A phenylalanine on a short helical turn, with a glutamine and a histidine beside it, is the landmark of this site on an SseB family protein from Miniimonas arenae. Nearby strands and loops complete the surface. A script made changes to a nanobody against this target, each on the best design so far. All structures and binding effects here were computed, not measured.

Target sequence: MAEPRRATPLEVAIRRATQGRVPTEVAVWSLYVATVFVLTPMTESGAPAPEGVQPLVLHREGKPFLAAFTHPDRVHPQFGEGRAVASLPGSVLLGAGAPEVGVVVNPATDIGFELPAEGLMAFRAVVQGPPPEEEGAAG

Starting nanobody: EVQLQASGGGLVQAGGSLRLSCAASRSISSFYSMGWYRQAPGKQRELVASILSGGFTSYPDSVKGRFAISRDNAENTVYLQMNSLKPEDTAVYYCNTRLRSGREFWGQGTQVTVSS

Computed backbone of the complex, before any changes:
């Protein structure tokens, strides 16, 4: 039997948050600082498409989520057809997407983590801080 | 070992609707994913809907907004609701499941024919 891959720090944080051992925000911040993997369209040569990284979008109850994975071995082969695996910083993932789009990590697994669009928008506000009030227009 | 039974196909006029069913021989709540594929004569089989454990769905642009996949864990059945059908949707439709191990199982096809 092959030895299992060691859990990543992000996977540990997700598991602890799911178990109620740490607040959910710990998993979100762990995601923010991690490197994550996404599925993106590719050219016929197997390279990522020139439009840049476009993570796979999944829907649940009509709501869209950008899909991300903690490791390439979490990628389900069904989703890999016609797509390349690309890595990107979690901070980039959490800043991407339209306001109504959430994020789901490792969907359909026991180390899955979901951040609905409302929670993601709240997190973005914390990271960016309040808008500057002194941004004045010169008359 | 998983056995899948697809049903619900038939003849329908363009603009009409059909609902396909795929009954599984064991609990579908333990599957990683289930999906519907179709294959028209002379064409390669293509994915038209998928649903993951947890309820996440995905569709190609060709059917997005017209097809909806859903599941009923109590009946171990996955459905494909097909609305606004077009003649180009004519194909044999297959359901499929994939376990977390990567093992894949396929059902028998059910014919959908959309007349103009």
């Amino acid at each position: 039997m092959a030895e299992p891959r060691r859990a990543t720090p992000l996977e540990v944080a997700i598991r602890r948050a799911t178990q109620g051992r740490v607040p959910t925000e710990v998993a979100v911040w762990s995601l923010y600082v991690a490197t994550v993997f996404v599925l993106t369209p590719m050219t016929e040569s197997g390279a990522p498409a020139p439009e840049g990284v476009q993570p796979l979008v999944l829907h649940r109850e009509g709501k869209p989520f950008l899909a991300a994975f903690t490791h390439p071995d979490r990628v389900h082969p069904q989703f890999g057809e016609g797509r390349a695996v690309a890595s990107l910083p979690g901070s980039v993932l959490l800043g991407a997407g339209a306001p109504e789009v959430g994020v789901v990590v490792n969907p359909a697994t026991d180390i899955g983590f979901e951040l609905p669009a409302e929670g993601l928008m709240a997190f973005r506000a914390v990271v960016q801080g309040p808008p500057p009030e002194e941004e004045g227009a010169a008359g | 070992e998983v056995q899948l039974q697809a049903s619900g196909g038939g003849l329908v006029q363009a603009g009409g609707s059909l609902r396909l069913s795929c009954a599984a021989s064991r609990s579908i709540s333990s599957f990683y994913s289930m999906g519907w594929y179709r294959q028209a004569p002379g064409k390669q089989r293509e994915l038209v809907a998928s649903i993951l454990s947890g309820g996440f769905t995905s569709y190609p642009d060709s059917v997005k907004g017209r097809f909806a996949i859903s599941r009923d864990n109590a009946e171990n059945t996955v459905y494909l609701q097909m609305n606004s059908l077009k003649p180009e949707d004519t194909a044999v439709y297959y359901c499929n499941t994939r376990l977390r191990s990567g093992r894949e199982f396929w059902g028998q096809g059910t014919q959908v024919t959309v007349s103009s």

Residues are numbered sequentially along each chain, not by an antibody scheme.

## Candidate 1: L52I

L52I, in the binder's CDR2, lowered predicted binding. Isoleucine moves the side chain's branch closer to the backbone, but neither this candidate nor the starting nanobody could be placed reliably on the target, so contacts could not explain the drop. Leu52 stayed.

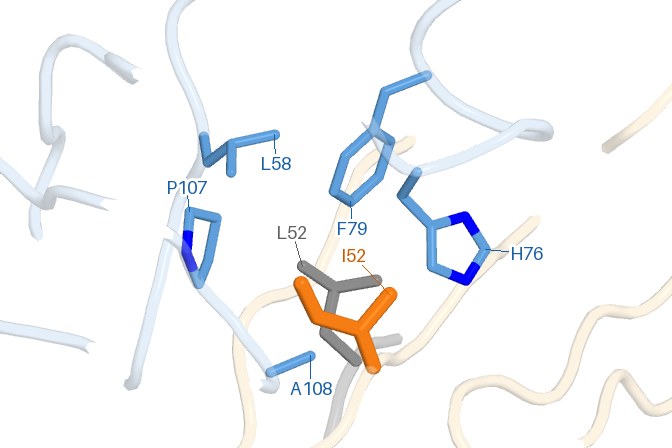
L52I is shown with the old side chain in gray, the new one in orange, and target Leu58, His76, Phe79, Pro107 and Ala108 in blue. These views use one predicted model apiece and draw its polar contacts as dashes; the text counts only contacts that most of the models share.

## Candidate 2: G55P and R98K

Per the model, G55P in CDR2 with R98K in CDR3 probably impaired recognition. Proline stiffens the backbone, and lysine keeps arginine's charge with fewer hydrogen-bonding options. The binding geometry remained uncertain, and the pair was dropped with neither change singled out.

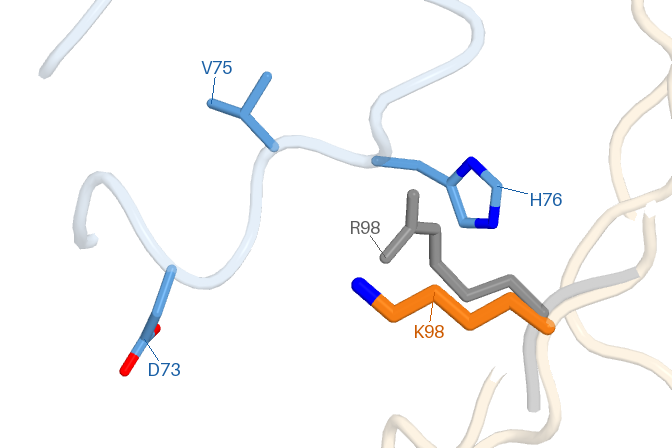
R98K is shown near target Asp73, Val75 and His76, with the old binder laid onto the new pose.

## Candidate 3: S50Y

Next came S50Y in CDR2, and predicted binding improved. The previously unsettled nanobody now took a defined position, with its Tyr50 against target Leu58 and Phe79. The ring probably bridged these hydrophobic residues of strand and helix, which serine is too small to do. This became the best design so far.

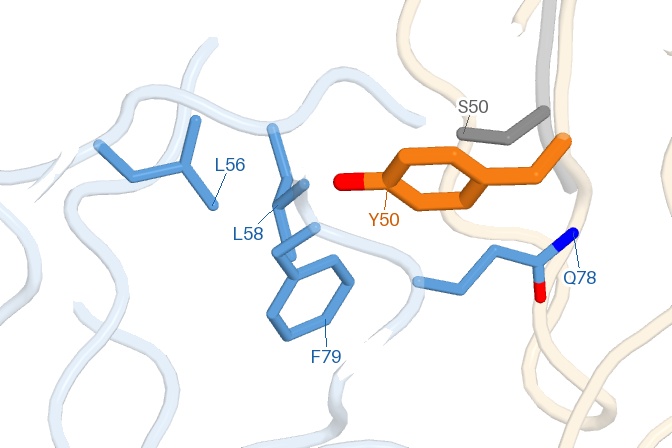
S50Y is shown with target Leu56, Leu58, Gln78 and Phe79.

## Candidate 4: G35Y and G55T

With G35Y in CDR1 and G55T in CDR2, predicted binding fell sharply. Binder Gly35 had made no consistent contact, and Gly55 had only grazed target His59 and Arg60. The candidate lost its defined placement, perhaps through crowding at either position, and was discarded.

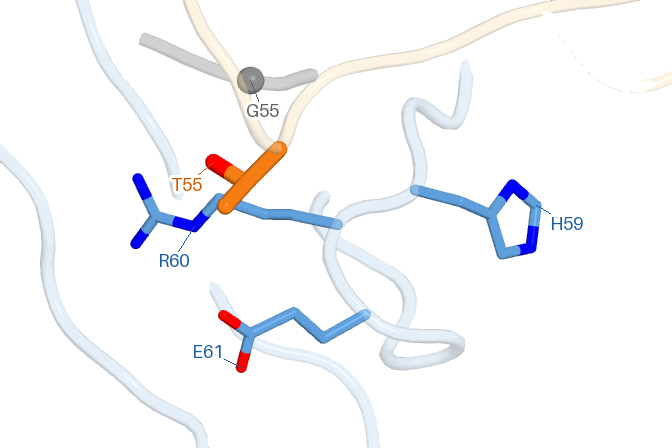
G55T is shown near target His59, Arg60 and Glu61, with the variant laid onto the earlier design's pose.

## Candidate 5: S33H

The model suggested that S33H, in CDR1, weakened recognition. Binder Ser33 had hydrogen-bonded to target Gln78, whereas the histidine version had no dependable position. Histidine can hydrogen-bond too, but its ring probably could not match the small hydroxyl's geometry. Serine stayed.

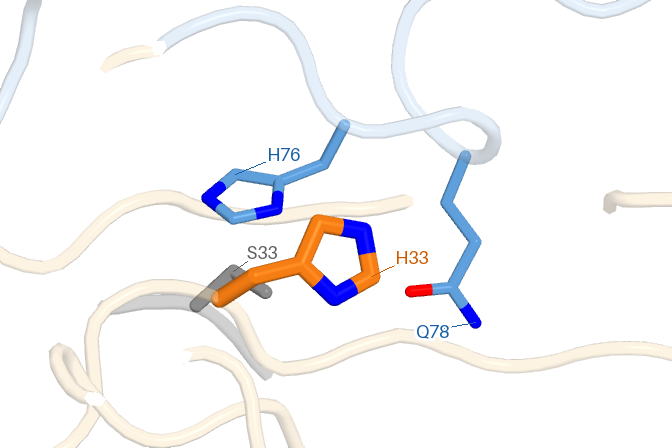
S33H is shown with target His76 and Gln78.

## Candidate 6: F56G and R98M

For F56G in CDR2 with R98M in CDR3, the computed consequence was much poorer binding. Binder Phe56 had rested against target Leu58, Arg60, Phe65 and Val104, while binder Arg98 lay against and hydrogen-bonded to target His76. Glycine removed the ring, methionine removed the polar tip, and the complex became uncertain. Either loss could have been responsible, and neither change was kept.

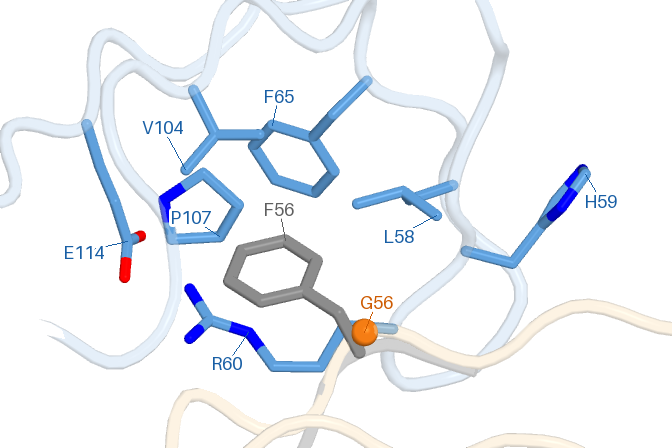
F56G is shown near target Leu58, Arg60, Phe65 and Val104, with the variant laid onto the earlier design's pose.

## Candidate 7: Y32W and R98T

Predicted binding went down with Y32W in CDR1 and R98T in CDR3. Binder Tyr32 had touched target His76 and Ala108 and hydrogen-bonded to the Pro107 backbone. Tryptophan lacks that hydroxyl, and threonine may be too short to reach target His76 as arginine had. No reliable complex emerged to test either idea, and the pair was dropped.

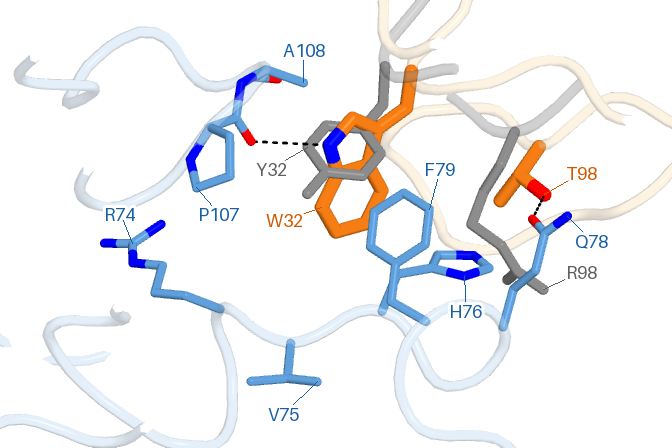
Y32W and R98T are shown with target residues including His76, Gln78, Phe79, Pro107 and Ala108.

## Candidate 8: S33V

In the model, S33V probably impaired recognition. Binder Val33 sat against target His76 and Gln78, but serine's hydrogen bond to Gln78 was gone. Nonpolar contact seemed a poor trade for that bond, so Ser33 was retained.

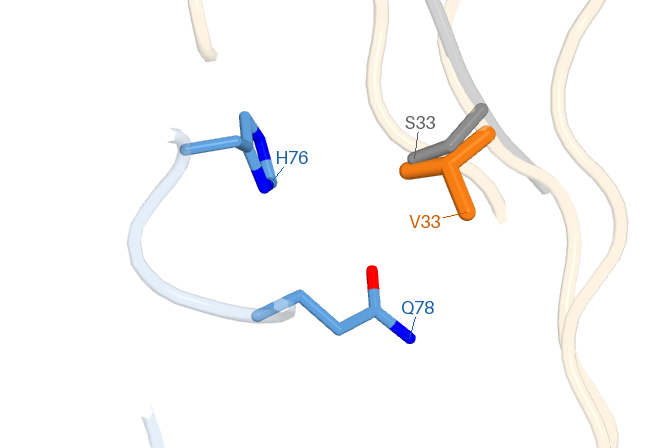
S33V is shown with target His76 and Gln78.

## Candidate 9: G35R

Here the change was G35R, and modelled binding worsened. Arginine reached target Gln78, where glycine had made no lasting contact, but the binder's framework Tyr37 lost its hydrogen bond to that same glutamine. The long side chain apparently displaced a more useful interaction. Gly35 stayed.

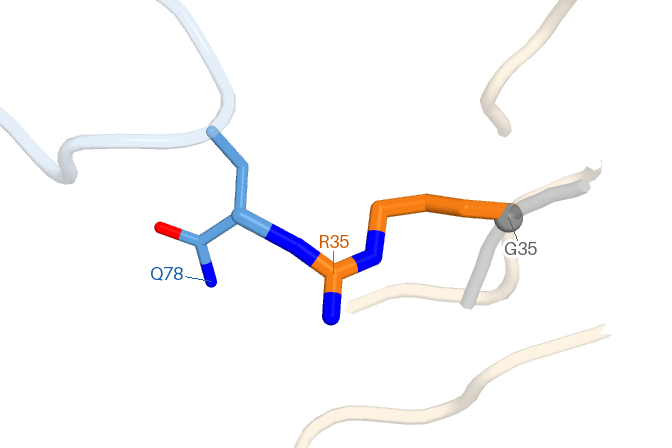
G35R is shown with target Gln78.

## Candidate 10: G55Y

G55Y alone sent predicted binding steeply down. Glycine's light brush with target His59 and Arg60 gave way to a complex too uncertain to interpret. A bulky ring may fit poorly in this part of CDR2, though the contacts did not establish why. The change was rejected.

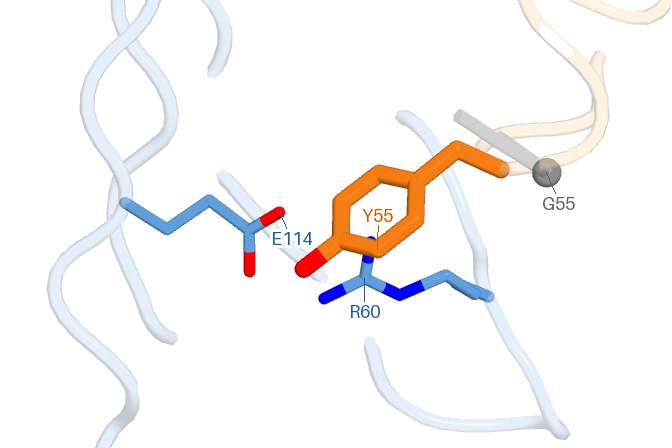
G55Y is shown near target Arg60 and Glu114, with the variant laid onto the earlier design's pose.

## Candidate 11: R100W

Per the model, R100W in CDR3 probably impaired recognition severely. Binder Arg100 had hydrogen-bonded to the backbone of target Ala108, and with tryptophan the nanobody no longer settled convincingly. A flexible, charged donor plausibly suited that loop better than a rigid ring. Arginine was kept.

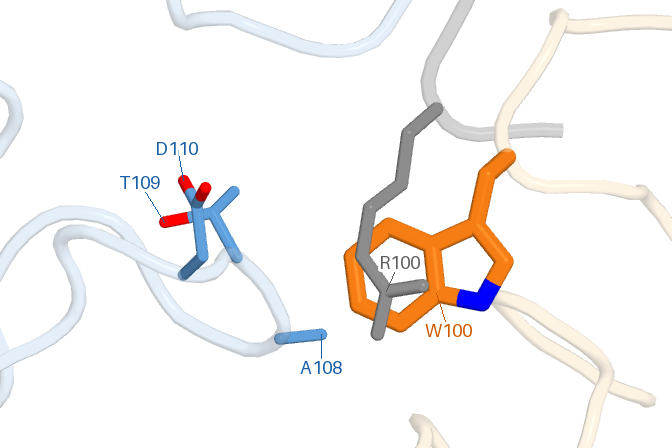
R100W is shown with target Ala108, Thr109 and Asp110.

## Candidate 12: N96S

As for N96S in CDR3, predicted binding held about level. Asparagine had only skimmed target Gln78, and the shorter serine made no regular contact, so there seemed little to lose. The best design so far kept Asn96.

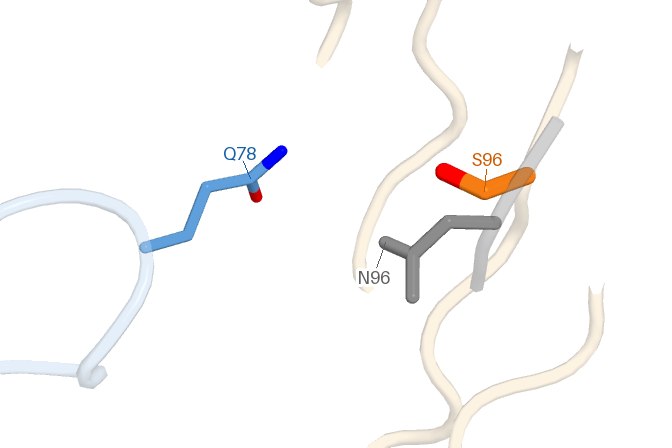
N96S is shown with target Gln78.

## Candidate 13: G55E and S58Y

With G55E and S58Y, both in CDR2, predicted binding went up. Binder Glu55 leaned on target Arg60, which glycine had hardly reached. Their opposite charges may have helped, though no salt bridge was evident. Binder Tyr58 lay against target Leu56, replacing serine's glancing contact with Val57 and Leu58 and plausibly covering more hydrophobic surface. The contributions could not be separated, and both changes were carried forward with S50Y.

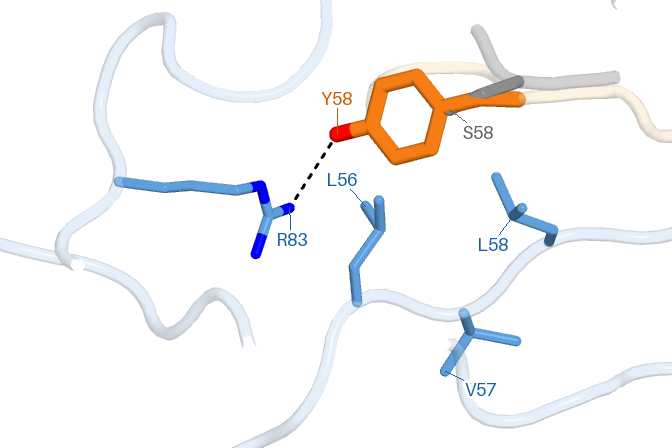
S58Y is shown with target Leu56, Val57, Leu58 and Arg83.

## Candidate 14: Y32L and L52M

The model indicated that Y32L in CDR1 with L52M in CDR2 greatly impaired recognition. Binder Tyr32 and Leu52 had together covered target His76, Phe79, Pro107 and Ala108, with the tyrosine hydrogen-bonded to the Pro107 backbone. Their replacements gave no trustworthy placement. Hydrophobic character alone seemed insufficient, whether the ring, its hydroxyl or leucine's branched shape was missed most. Both changes were dropped.

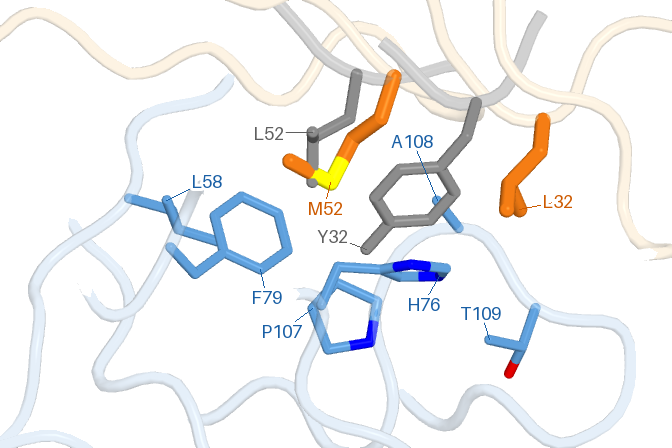
L52M and Y32L are shown with target Leu58, His76, Phe79, Pro107, Ala108 and Thr109.

## Candidate 15: G54N

For G54N in CDR2, the predicted consequence was much stronger binding. Binder Asn54 kept glycine's backbone hydrogen bond to target Arg60 and added contact with target Ala108. Elsewhere, binder Ser33 nestled against target Gln78, and the backbone of binder Leu99 gained a hydrogen bond to target His76. The large gain may therefore have reflected better seating of all three CDRs. The change was kept.

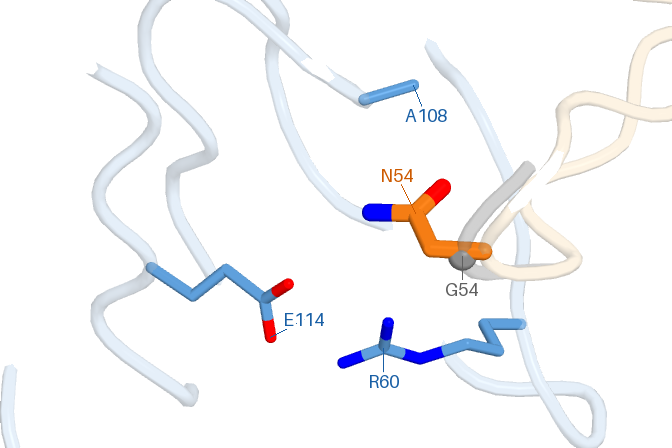
G54N is shown with target Arg60, Ala108 and Glu114.

## The resulting design

The best design overall carried S50Y, G54N, G55E and S58Y. Its interface was modelled with confidence, and its predicted binding was far better than the starting nanobody's.

Final sequence: EVQLQASGGGLVQAGGSLRLSCAASRSISSFYSMGWYRQAPGKQRELVAYILSNEFTYYPDSVKGRFAISRDNAENTVYLQMNSLKPEDTAVYYCNTRLRSGREFWGQGTQVTVSS

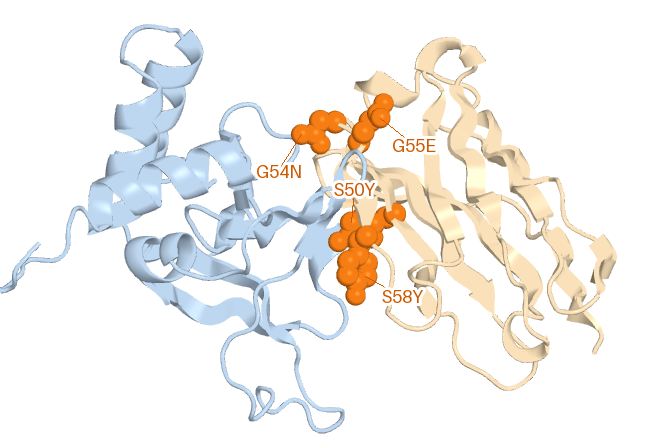
The whole final complex is shown with the target in pale blue, the binder in pale orange, and side chains that differ from the start as orange spheres.

## What this target wants

The predictions favor a CDR2 that covers the target's hydrophobic patch. Binder Tyr50 spans target Leu58 and Phe79, binder Leu52 meets target Phe79, Pro107 and Ala108, and binder Phe56 lies across the strands bearing target Leu58, Phe65 and Val104. Around this core they favor asparagine at binder position 54 and, as a pair, glutamate at 55 beside target Arg60 and tyrosine at 58 against target Leu56.

The polar parts of the site appear to want well-placed hydrogen bonds, from binder Ser33 and Tyr37 to target Gln78 and from binder Tyr32 to the target Pro107 backbone. Binder Arg98 and Arg100 belong near target His76, although Tyr32, Phe56 and Arg98 were only ever changed in pairs, so their individual worth is inferred. The predictions argue against isoleucine at binder position 52, large rings at 55 or 100, and extra bulk at 33 or 35 that risks the hydrogen bonds to target Gln78.